Side-chain swaps in a nanobody against an actinomycete plasmid activator

A protein surface made of strands bordered by loops poses a mixed chemical problem: a binder has to cover exposed nonpolar side chains without stranding the polar backbone and charged groups beside them. The target here, the plasmid replication, integration and excision activator from Actinomycetota, presented such a surface. All structures and outcomes below were model predictions, with none tested by experiment.

Target sequence: MAIPRRIPIAFADAFPNGAYVLGVEQSNDFEKSRPGSPPVQERDRDSNLPMWVVRIMDADPTARTAELKVKIAAETAPVMPDPIPGTPFRPVELVDVLVIPWVDSNGSRPKQMFALRASGLRPAPPAAGRRNSGAAA

Starting nanobody: EVQLQESGGGLVQAGGSLRLSCAASGRTFGVNADGWFRQAPGKEREFVAEIFRSSGTTYYADSVKGRFTISRDNAKNTVYLQMNSLKPEDTAVYYCAAAGLGRPFTYYWGQGTQVTVSS

Modelled complex:
Amino acid sequence: MAIPRRIPIAFADAFPNGAYVLGVEQSNDFEKSRPGSPPVQERDRDSNLPMWVVRIMDADPTARTAELKVKIAAETAPVMPDPIPGTPFRPVELVDVLVIPWVDSNGSRPKQMFALRASGLRPAPPAAGRRNSGAAA
Amino acid sequence: EVQLQESGGGLVQAGGSLRLSCAASGRTFGVNADGWFRQAPGKEREFVAEIFRSSGTTYYADSVKGRFTISRDNAKNTVYLQMNSLKPEDTAVYYCAAAGLGRPFTYYWGQGTQVTVSS
């Protein structure tokens, strides 16, 4: 039996409350970047495509780590879905989600860490936004 | 249910400042974000600013970026909007909002407070 180094997980299982995209930026290669120079964008080892960091918000209000970073290999920056009309919130689904375990050995003892990858972004199914008045009237 | 009460609106000269407050009461379970919206006469309600409760991350409409600052006092369950360098174009009724981003997506609205910026 061989457990893969990149572990697929269904989006609905990882984010049962849904997710929202907050931003997209290039993923910089810290090892090759120098102070005072433009950052060097990271490239995927397998595809040699540019790497992007997508910031997302887990919609679960009880999540201990609600804001997450997901890496995507793509020729151009992933396009964020449109926001819910009249709001800044952009519902999103991640395509082909992978969990990547790794060990951070830089502290006083090793820590088990997890990174997220996806192959792309897509619009979430239509969210039924519901308006409620919180004010007495 | 969440109940929201705005305060701090009023009349101010162009170039001046105001600080809006929004006190929340009742159940806030399921709310992930707070925000401010505004509606000028004859226009649709537009987004101004938001803050996520868990991370403190903020977002602003382009028309107010650099002039307005949203903040939250968790202990008082109160959201603030500091408005600097006010322009007549900022004249509107300002609404605070609280959002539950899960399923279902839910908004709670305050009754609004008038801000008038004279030239």

Numbering ran sequentially along each chain, without an antibody scheme. Swaps were always in the binder, in its binding loops CDR1, CDR2 and CDR3. Each candidate was compared with its parent, the best design up to that point.

The first candidate changed glycine 30 to glutamate in CDR1, with arginine 103 to aspartate and tyrosine 108 to isoleucine in CDR3. The starting nanobody had no reliable placement on the target, so the old residues had no assignable partners. The candidate was predicted to bind worse and was dropped. It was more acidic and still could not be placed, leaving no contacts to explain the result.

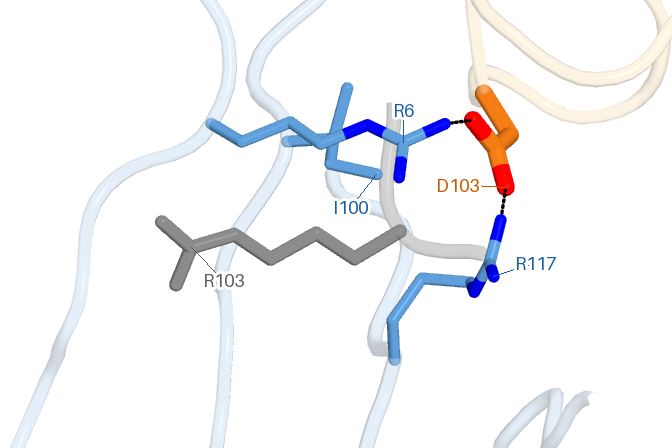
Arginine 103 to aspartate is overlaid near target Arg6, Ile100 and Arg117, with the old side chain gray, the new one orange and target residues blue. These views use one predicted model apiece and draw its polar contacts as dashes; the text goes by what most predictions agree on, which may be fewer bonds.

Again from the start, phenylalanine 52 to leucine was paired with serine 54 to arginine, both in CDR2. This candidate was predicted to bind far better and became the parent. A defined complex emerged, in which Leu52 lay against target Leu22 and Met57, while Arg54 touched target Ala66 and hydrogen-bonded to the backbone of Pro61, Ala63 and Arg64. Leucine plausibly suited the nonpolar strand surface, and arginine's long side chain, rich in donors, could reach several loop carbonyls. Neither swap could be credited alone.

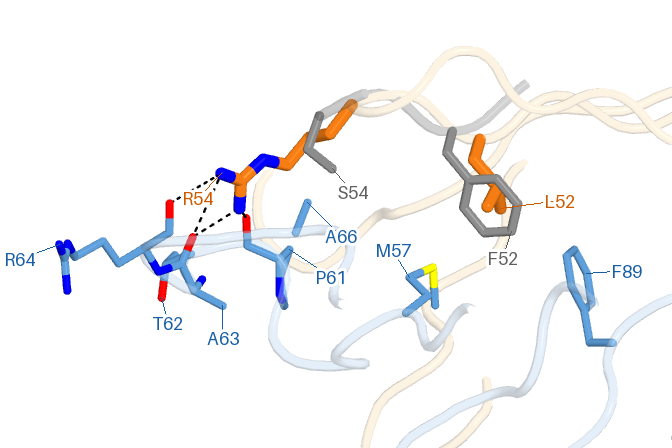
Serine 54 to arginine and phenylalanine 52 to leucine are shown with target Met57, Pro61, Ala63 and Arg64.

Glutamate 50 to isoleucine, leucine 52 to phenylalanine and arginine 54 to tyrosine came next, all in CDR2. Glu50 had rested on target Pro88 and Phe89, Leu52 on the strands and Arg54 on the Pro61 loop. The set was predicted to be strongly deleterious. Ile50 lost target Pro88, Phe52 traded Leu22 for Phe89, and Tyr54 lay along the loop but bonded only to Pro61. Binder Leu101 also left target Met57. Added nonpolar bulk apparently did not repay the lost hydrogen bonds.

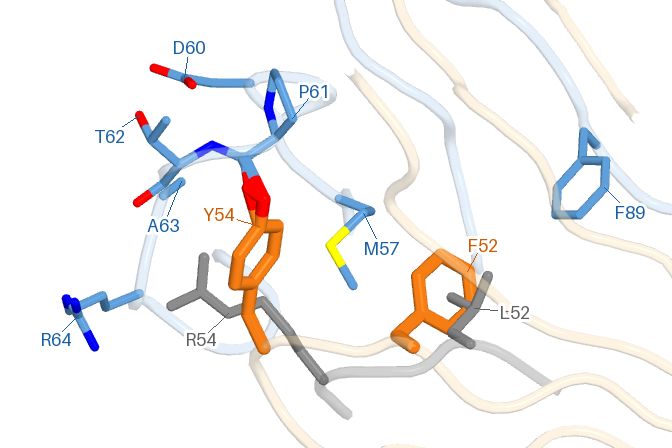
Arginine 54 to tyrosine and leucine 52 to phenylalanine appear beside target Met57, Pro61 and Phe89.

Another candidate combined leucine 52 to isoleucine and arginine 54 to tyrosine, at those same strand and loop contacts, with tyrosine 108 to arginine, which had touched target Ser133. Predicted binding was much worse. Ile52 kept target Met57 but not Leu22, Tyr54 held only Pro61, and Arg108 found no lasting partner. A weaker grip on the loop was again a likely contributor.

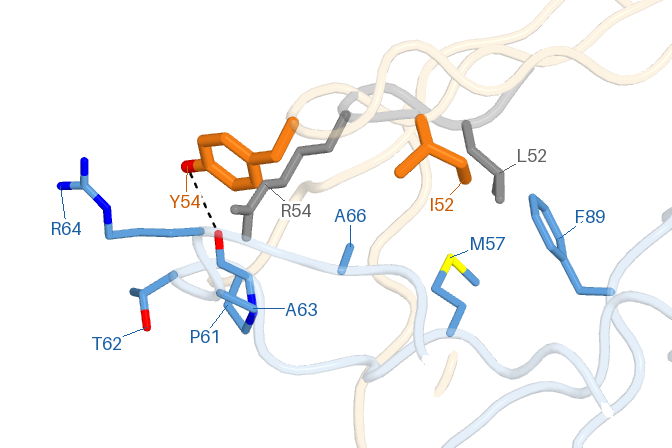
Arginine 54 to tyrosine and leucine 52 to isoleucine are drawn with target Met57, Pro61 and Ala66.

In CDR3, arginine 103 to asparagine, phenylalanine 105 to leucine and tyrosine 107 to glutamine were made together. On the target, Arg103 had touched Asn17 and Ala127, Phe105 had covered Ile84 and Phe89, and Tyr107 had met Thr87. The swaps were predicted to be highly deleterious, and no dependable complex remained. Removing both aromatic rings may have left too little surface against the target's Thr87 loop.

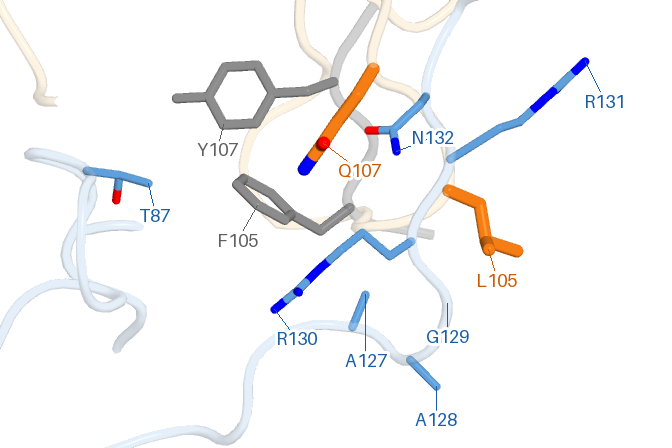
Phenylalanine 105 to leucine and tyrosine 107 to glutamine are overlaid on the parent complex near target Thr87, Ala127 and Arg131.

Leucine 52 to alanine and arginine 54 to tyrosine, at the CDR2 contacts, were then joined by leucine 101 to phenylalanine. In CDR3, Leu101 had sat among target Tyr20, Met57 and Phe89, its backbone hydrogen-bonded to Tyr20. This candidate was predicted to bind far worse, and its position became uncertain. Alanine may have left a gap while phenylalanine crowded the same nonpolar patch.

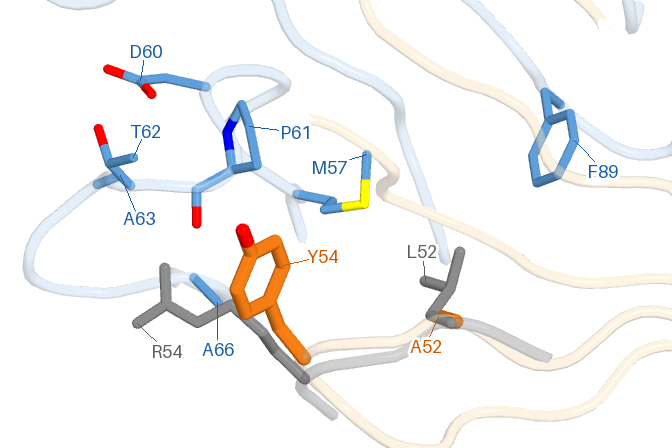
Arginine 54 to tyrosine and leucine 52 to alanine are superposed on the parent complex by target Met57, Pro61 and Phe89.

The next swaps were glutamate 50 to valine, arginine 54 to asparagine and threonine 57 to tyrosine. Glu50 and Arg54 had engaged the target's Pro88 and Pro61 loops, whereas Thr57, also in CDR2, had no consistent partner. The predicted effect was strongly deleterious. Tyr57 reached target Leu22 and Glu67, but Val50 lost Pro88, and Asn54 bonded only to Pro61. Asparagine was probably too short to span the loop as arginine had.

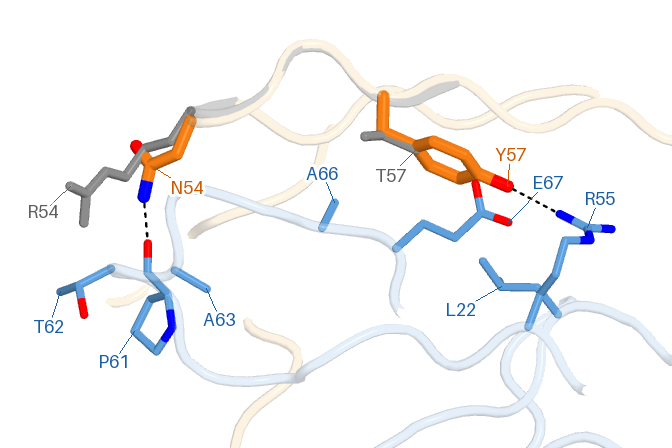
Arginine 54 to asparagine and threonine 57 to tyrosine are overlaid near target Leu22, Pro61 and Glu67.

Threonine 106 to arginine, tyrosine 107 to glutamine and tyrosine 108 to serine altered a CDR3 stretch that had touched target Arg131, Thr87 and Ser133, respectively. The candidate was predicted to bind much worse and had no trustworthy orientation. Repulsion between Arg106 and the target's arginine-rich tail was one possible cause, and loss of the tyrosine rings another.

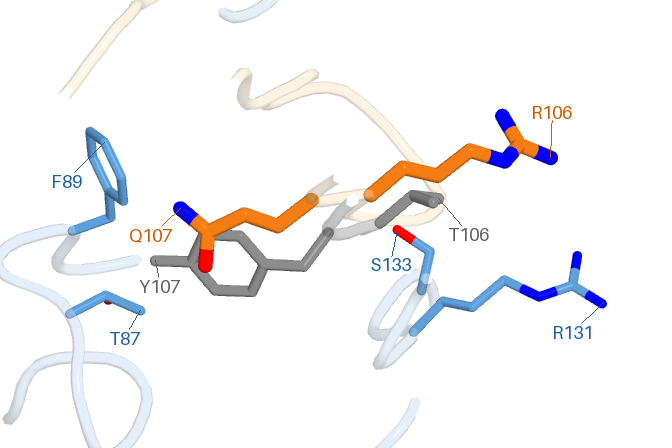
Tyrosine 107 to glutamine and threonine 106 to arginine are shown with target Thr87, Phe89, Arg131 and Ser133.

Leucine 101 to arginine was coupled with glycine 102 to aspartate. Leu101 had occupied the patch around target Tyr20, and Gly102 had grazed target Asn17, Ala59 and Ala127. The pair was predicted to be severely deleterious, with no clear binding geometry. Burying charges there was probably costly, and the loop may also have needed glycine's flexibility.

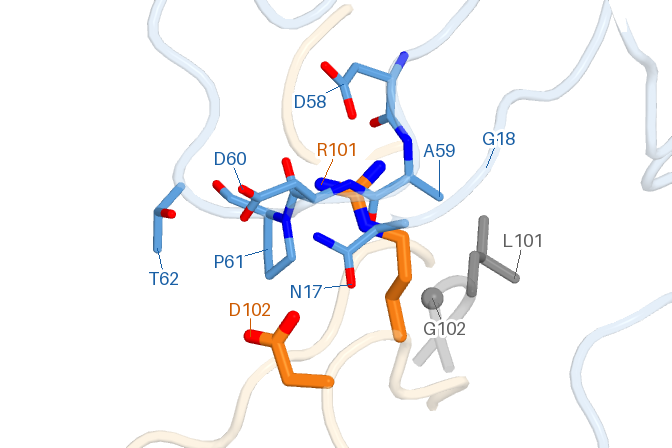
Leucine 101 to arginine and glycine 102 to aspartate are overlaid on the parent complex near target Asn17, Asp58 and Ala59.

Glycine 30 to valine and threonine 106 to aspartate changed residues that had brushed target Pro61 and leaned on target Arg131, respectively. Binding was predicted to be far worse, and the nanobody could not be placed reliably. Aspartate might have been expected to pair with that arginine, so the parent's contacts did not explain this result.

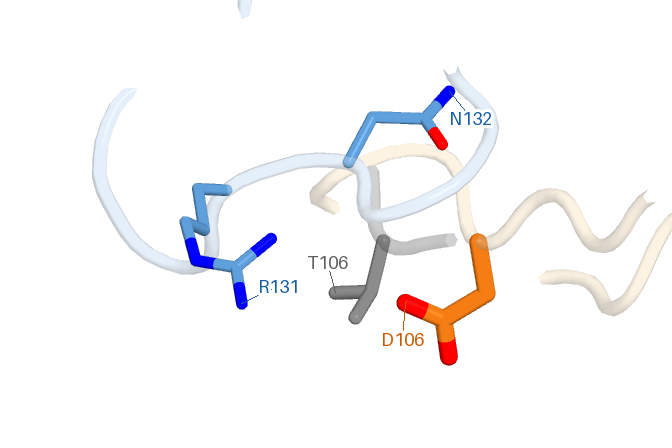
Threonine 106 to aspartate appears with target Arg131 and Asn132.

Glutamate 50 to methionine and tyrosine 107 to aspartate both faced the target loop running from Thr87 to Phe89. Together they were predicted to be strongly deleterious. Met50 kept target Pro88 and Phe89, but Asp107 lost Thr87 and the nanobody shifted. Hydrogen bonds from binder Asn32 to target Ala59 and from binder Arg54 to target Pro61 disappeared. Tyr107 may have braced the orientation, although its swap was not isolated.

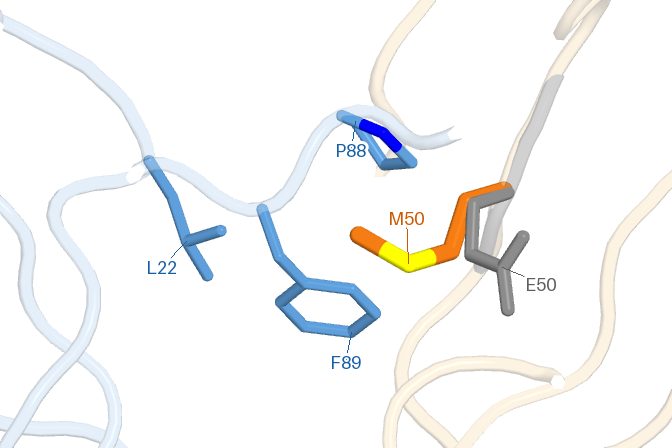
Glutamate 50 to methionine is overlaid beside target Leu22, Pro88 and Phe89.

Arginine 54 to methionine and arginine 103 to leucine replaced the side chains that had met the target's Pro61 loop and its Asn17 and Ala127. The candidate was predicted to bind far worse and gave no well-defined complex. Methionine had much of arginine's length but none of its side-chain donors, which suggested that reach alone was insufficient at position 54.

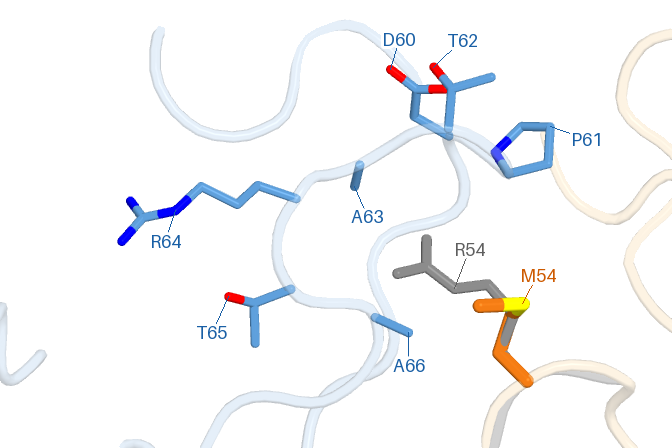
Arginine 54 to methionine is superposed on the parent complex along target Asp60 through Ala66.

Valine 31 to proline in CDR1 accompanied glycine 102 to lysine and tyrosine 107 to proline. Val31 had skimmed target Pro61, Gly102 had lain near Asn17, and Tyr107 had rested on Thr87. The combination was predicted to be highly deleterious, leaving the placement unresolved. The prolines may have distorted their loops, and lysine may not have fitted in glycine's space.

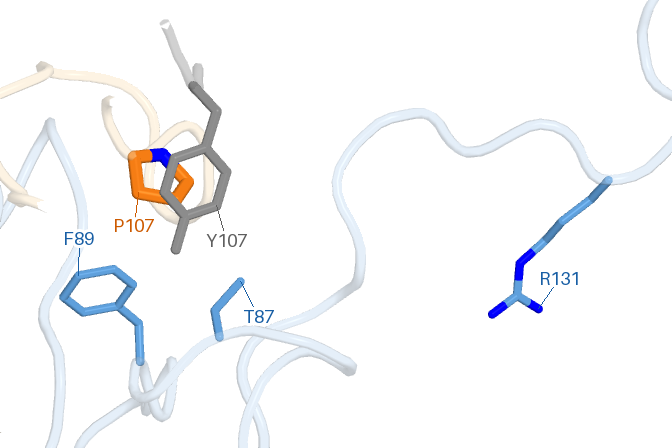
Tyrosine 107 to proline is drawn with target Thr87, Phe89 and Arg131.

Tyrosine 59 to aspartate in CDR2 was tried with phenylalanine 105 to arginine. The tyrosine had contacted target Pro88, and the phenylalanine Ile84 and Phe89. Much worse binding was predicted, with no credible arrangement of the chains. Both swaps put charge against nonpolar groups, which probably offered little return for shedding water.

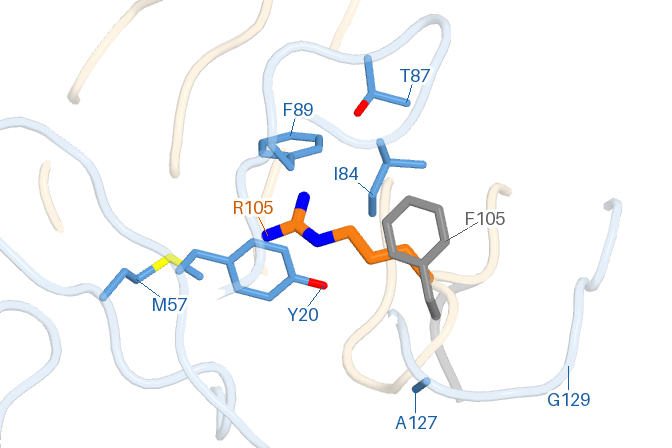
Phenylalanine 105 to arginine is overlaid on the parent complex among target Tyr20, Ile84 and Phe89.

Glutamate 50 to phenylalanine, arginine 54 to tyrosine and arginine 103 to phenylalanine put rings where the parent had touched the target's Pro88, Pro61 and Asn17 loops. These swaps were predicted to be strongly deleterious. Phe50 retained target Pro88 and Phe89, and Phe103 met Gly18, Tyr20 and Ala127. Tyr54 touched target Ala63 and Arg64 without hydrogen bonding, so packing again seemed a poor substitute for arginine's polar contacts.

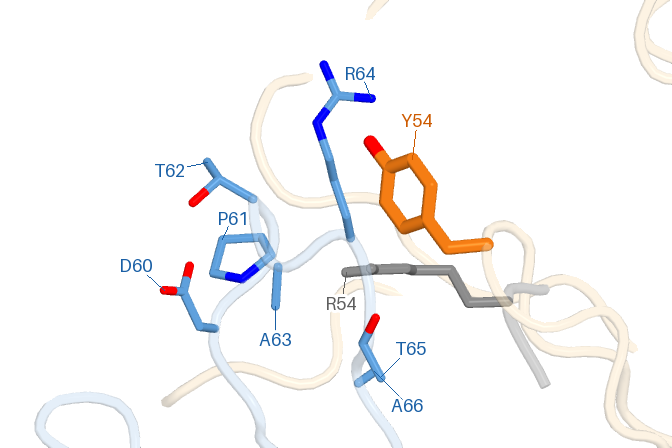
Arginine 54 to tyrosine is shown along target Asp60 through Ala66.

Threonine 57 to valine, proline 104 to glutamate and phenylalanine 105 to valine followed. Thr57 had lacked a stable contact, Pro104 had touched target Gly129, and Phe105 had covered Ile84 and Phe89. This candidate was predicted to bind better and became the parent. Val105 kept both target partners and added Tyr20, Glu104 lay against target Arg130, and Val57 only grazed Leu22, Arg55 and Glu67. New hydrogen bonds joined the binder's Gly102 backbone to target Tyr20 and binder Arg103 to the target's Pro16 backbone, although binder Asn32 lost its bond to target Ala59 and Leu52 left target Met57. A smaller hydrophobe and the removal of proline may have let CDR3 settle differently, helped by charge attraction, but the contributions could not be separated.

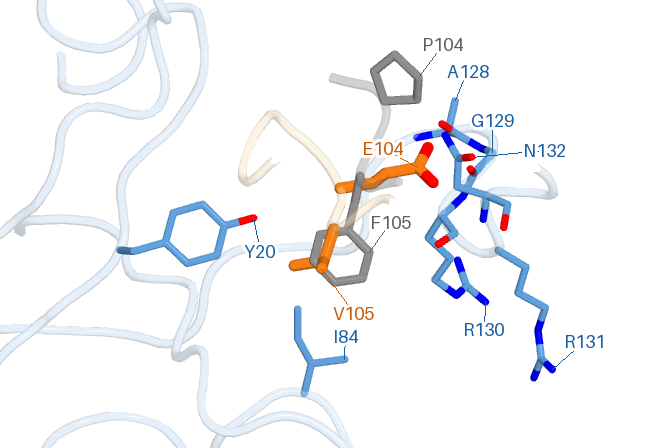
Phenylalanine 105 to valine and proline 104 to glutamate are overlaid near target Tyr20, Ile84 and Arg130.

On this parent, phenylalanine 29 to serine and glycine 30 to isoleucine in CDR1 were combined with serine 55 to valine in CDR2. Phe29 had no regular partner, Gly30 had brushed target Pro61, and Ser55 had lightly touched Ala66 and Glu67. The set was predicted to be roughly neutral and was not kept. Val55 packed against target Met57, Ala66 and Glu67, while Ser29 and Ile30 made little or no contact. Binder Asn32 regained its hydrogen bond, but Leu52 traded target Leu22 for Met57 and binder Tyr59 lost target Phe89. Gains and losses may have cancelled.

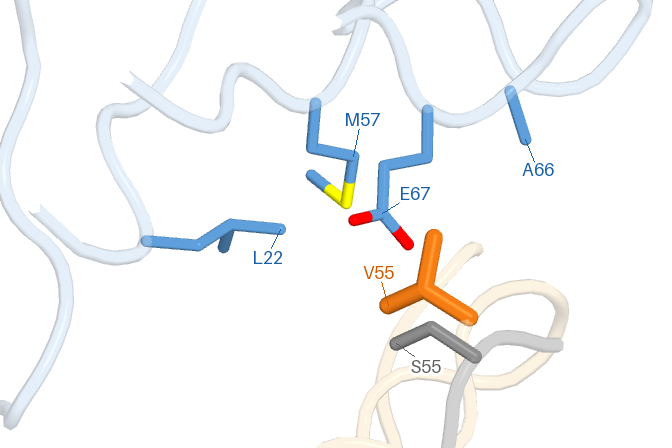
Serine 55 to valine appears with target Leu22, Met57, Ala66 and Glu67.

The best design overall carried Leu52, Arg54, Val57, Glu104 and Val105. It had a confidently modelled interface and was predicted to bind far better than the start.

Final nanobody: EVQLQESGGGLVQAGGSLRLSCAASGRTFGVNADGWFRQAPGKEREFVAEILRRSGVTYYADSVKGRFTISRDNAKNTVYLQMNSLKPEDTAVYYCAAAGLGREVTYYWGQGTQVTVSS

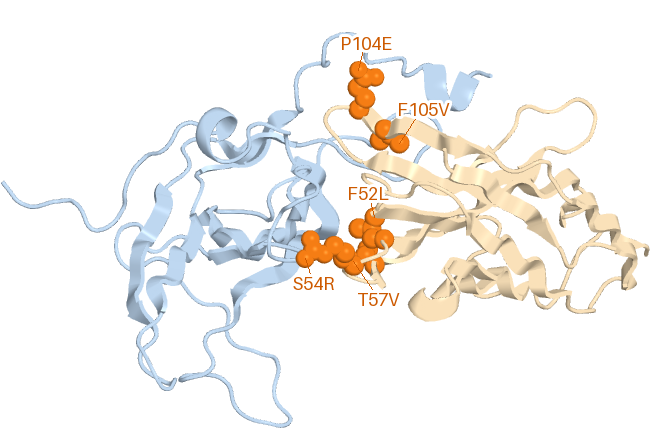
The whole final complex is shown with the target pale blue, the binder pale orange and the side chains that differ from the start as orange spheres.

The predictions favored a binder that covered target Tyr20, Leu22, Met57, Ile84 and Phe89 with moderately sized aliphatic side chains, here Leu52, Leu101 and Val105. Beside these, the binder's framework Phe47 joined Glu50, Tyr59 and Tyr107 in holding the target loop from Thr87 to Phe89. Around that core, the models favored arginines at binder positions 54 and 103 to hydrogen-bond with target backbone, glycine at 102, glutamate at 104 near target Arg130, and threonine at 106.

The predictions disfavored candidates that replaced Arg54 or Tyr107, made position 50 nonpolar, or put charge at binder positions 59, 101, 102, 105 or 106. Because swaps always came in groups, each of these preferences remained an inference. Taken together, they favored a snug nonpolar center with backbone hydrogen bonds at its rim, and gave no support for trading those bonds for extra bulk.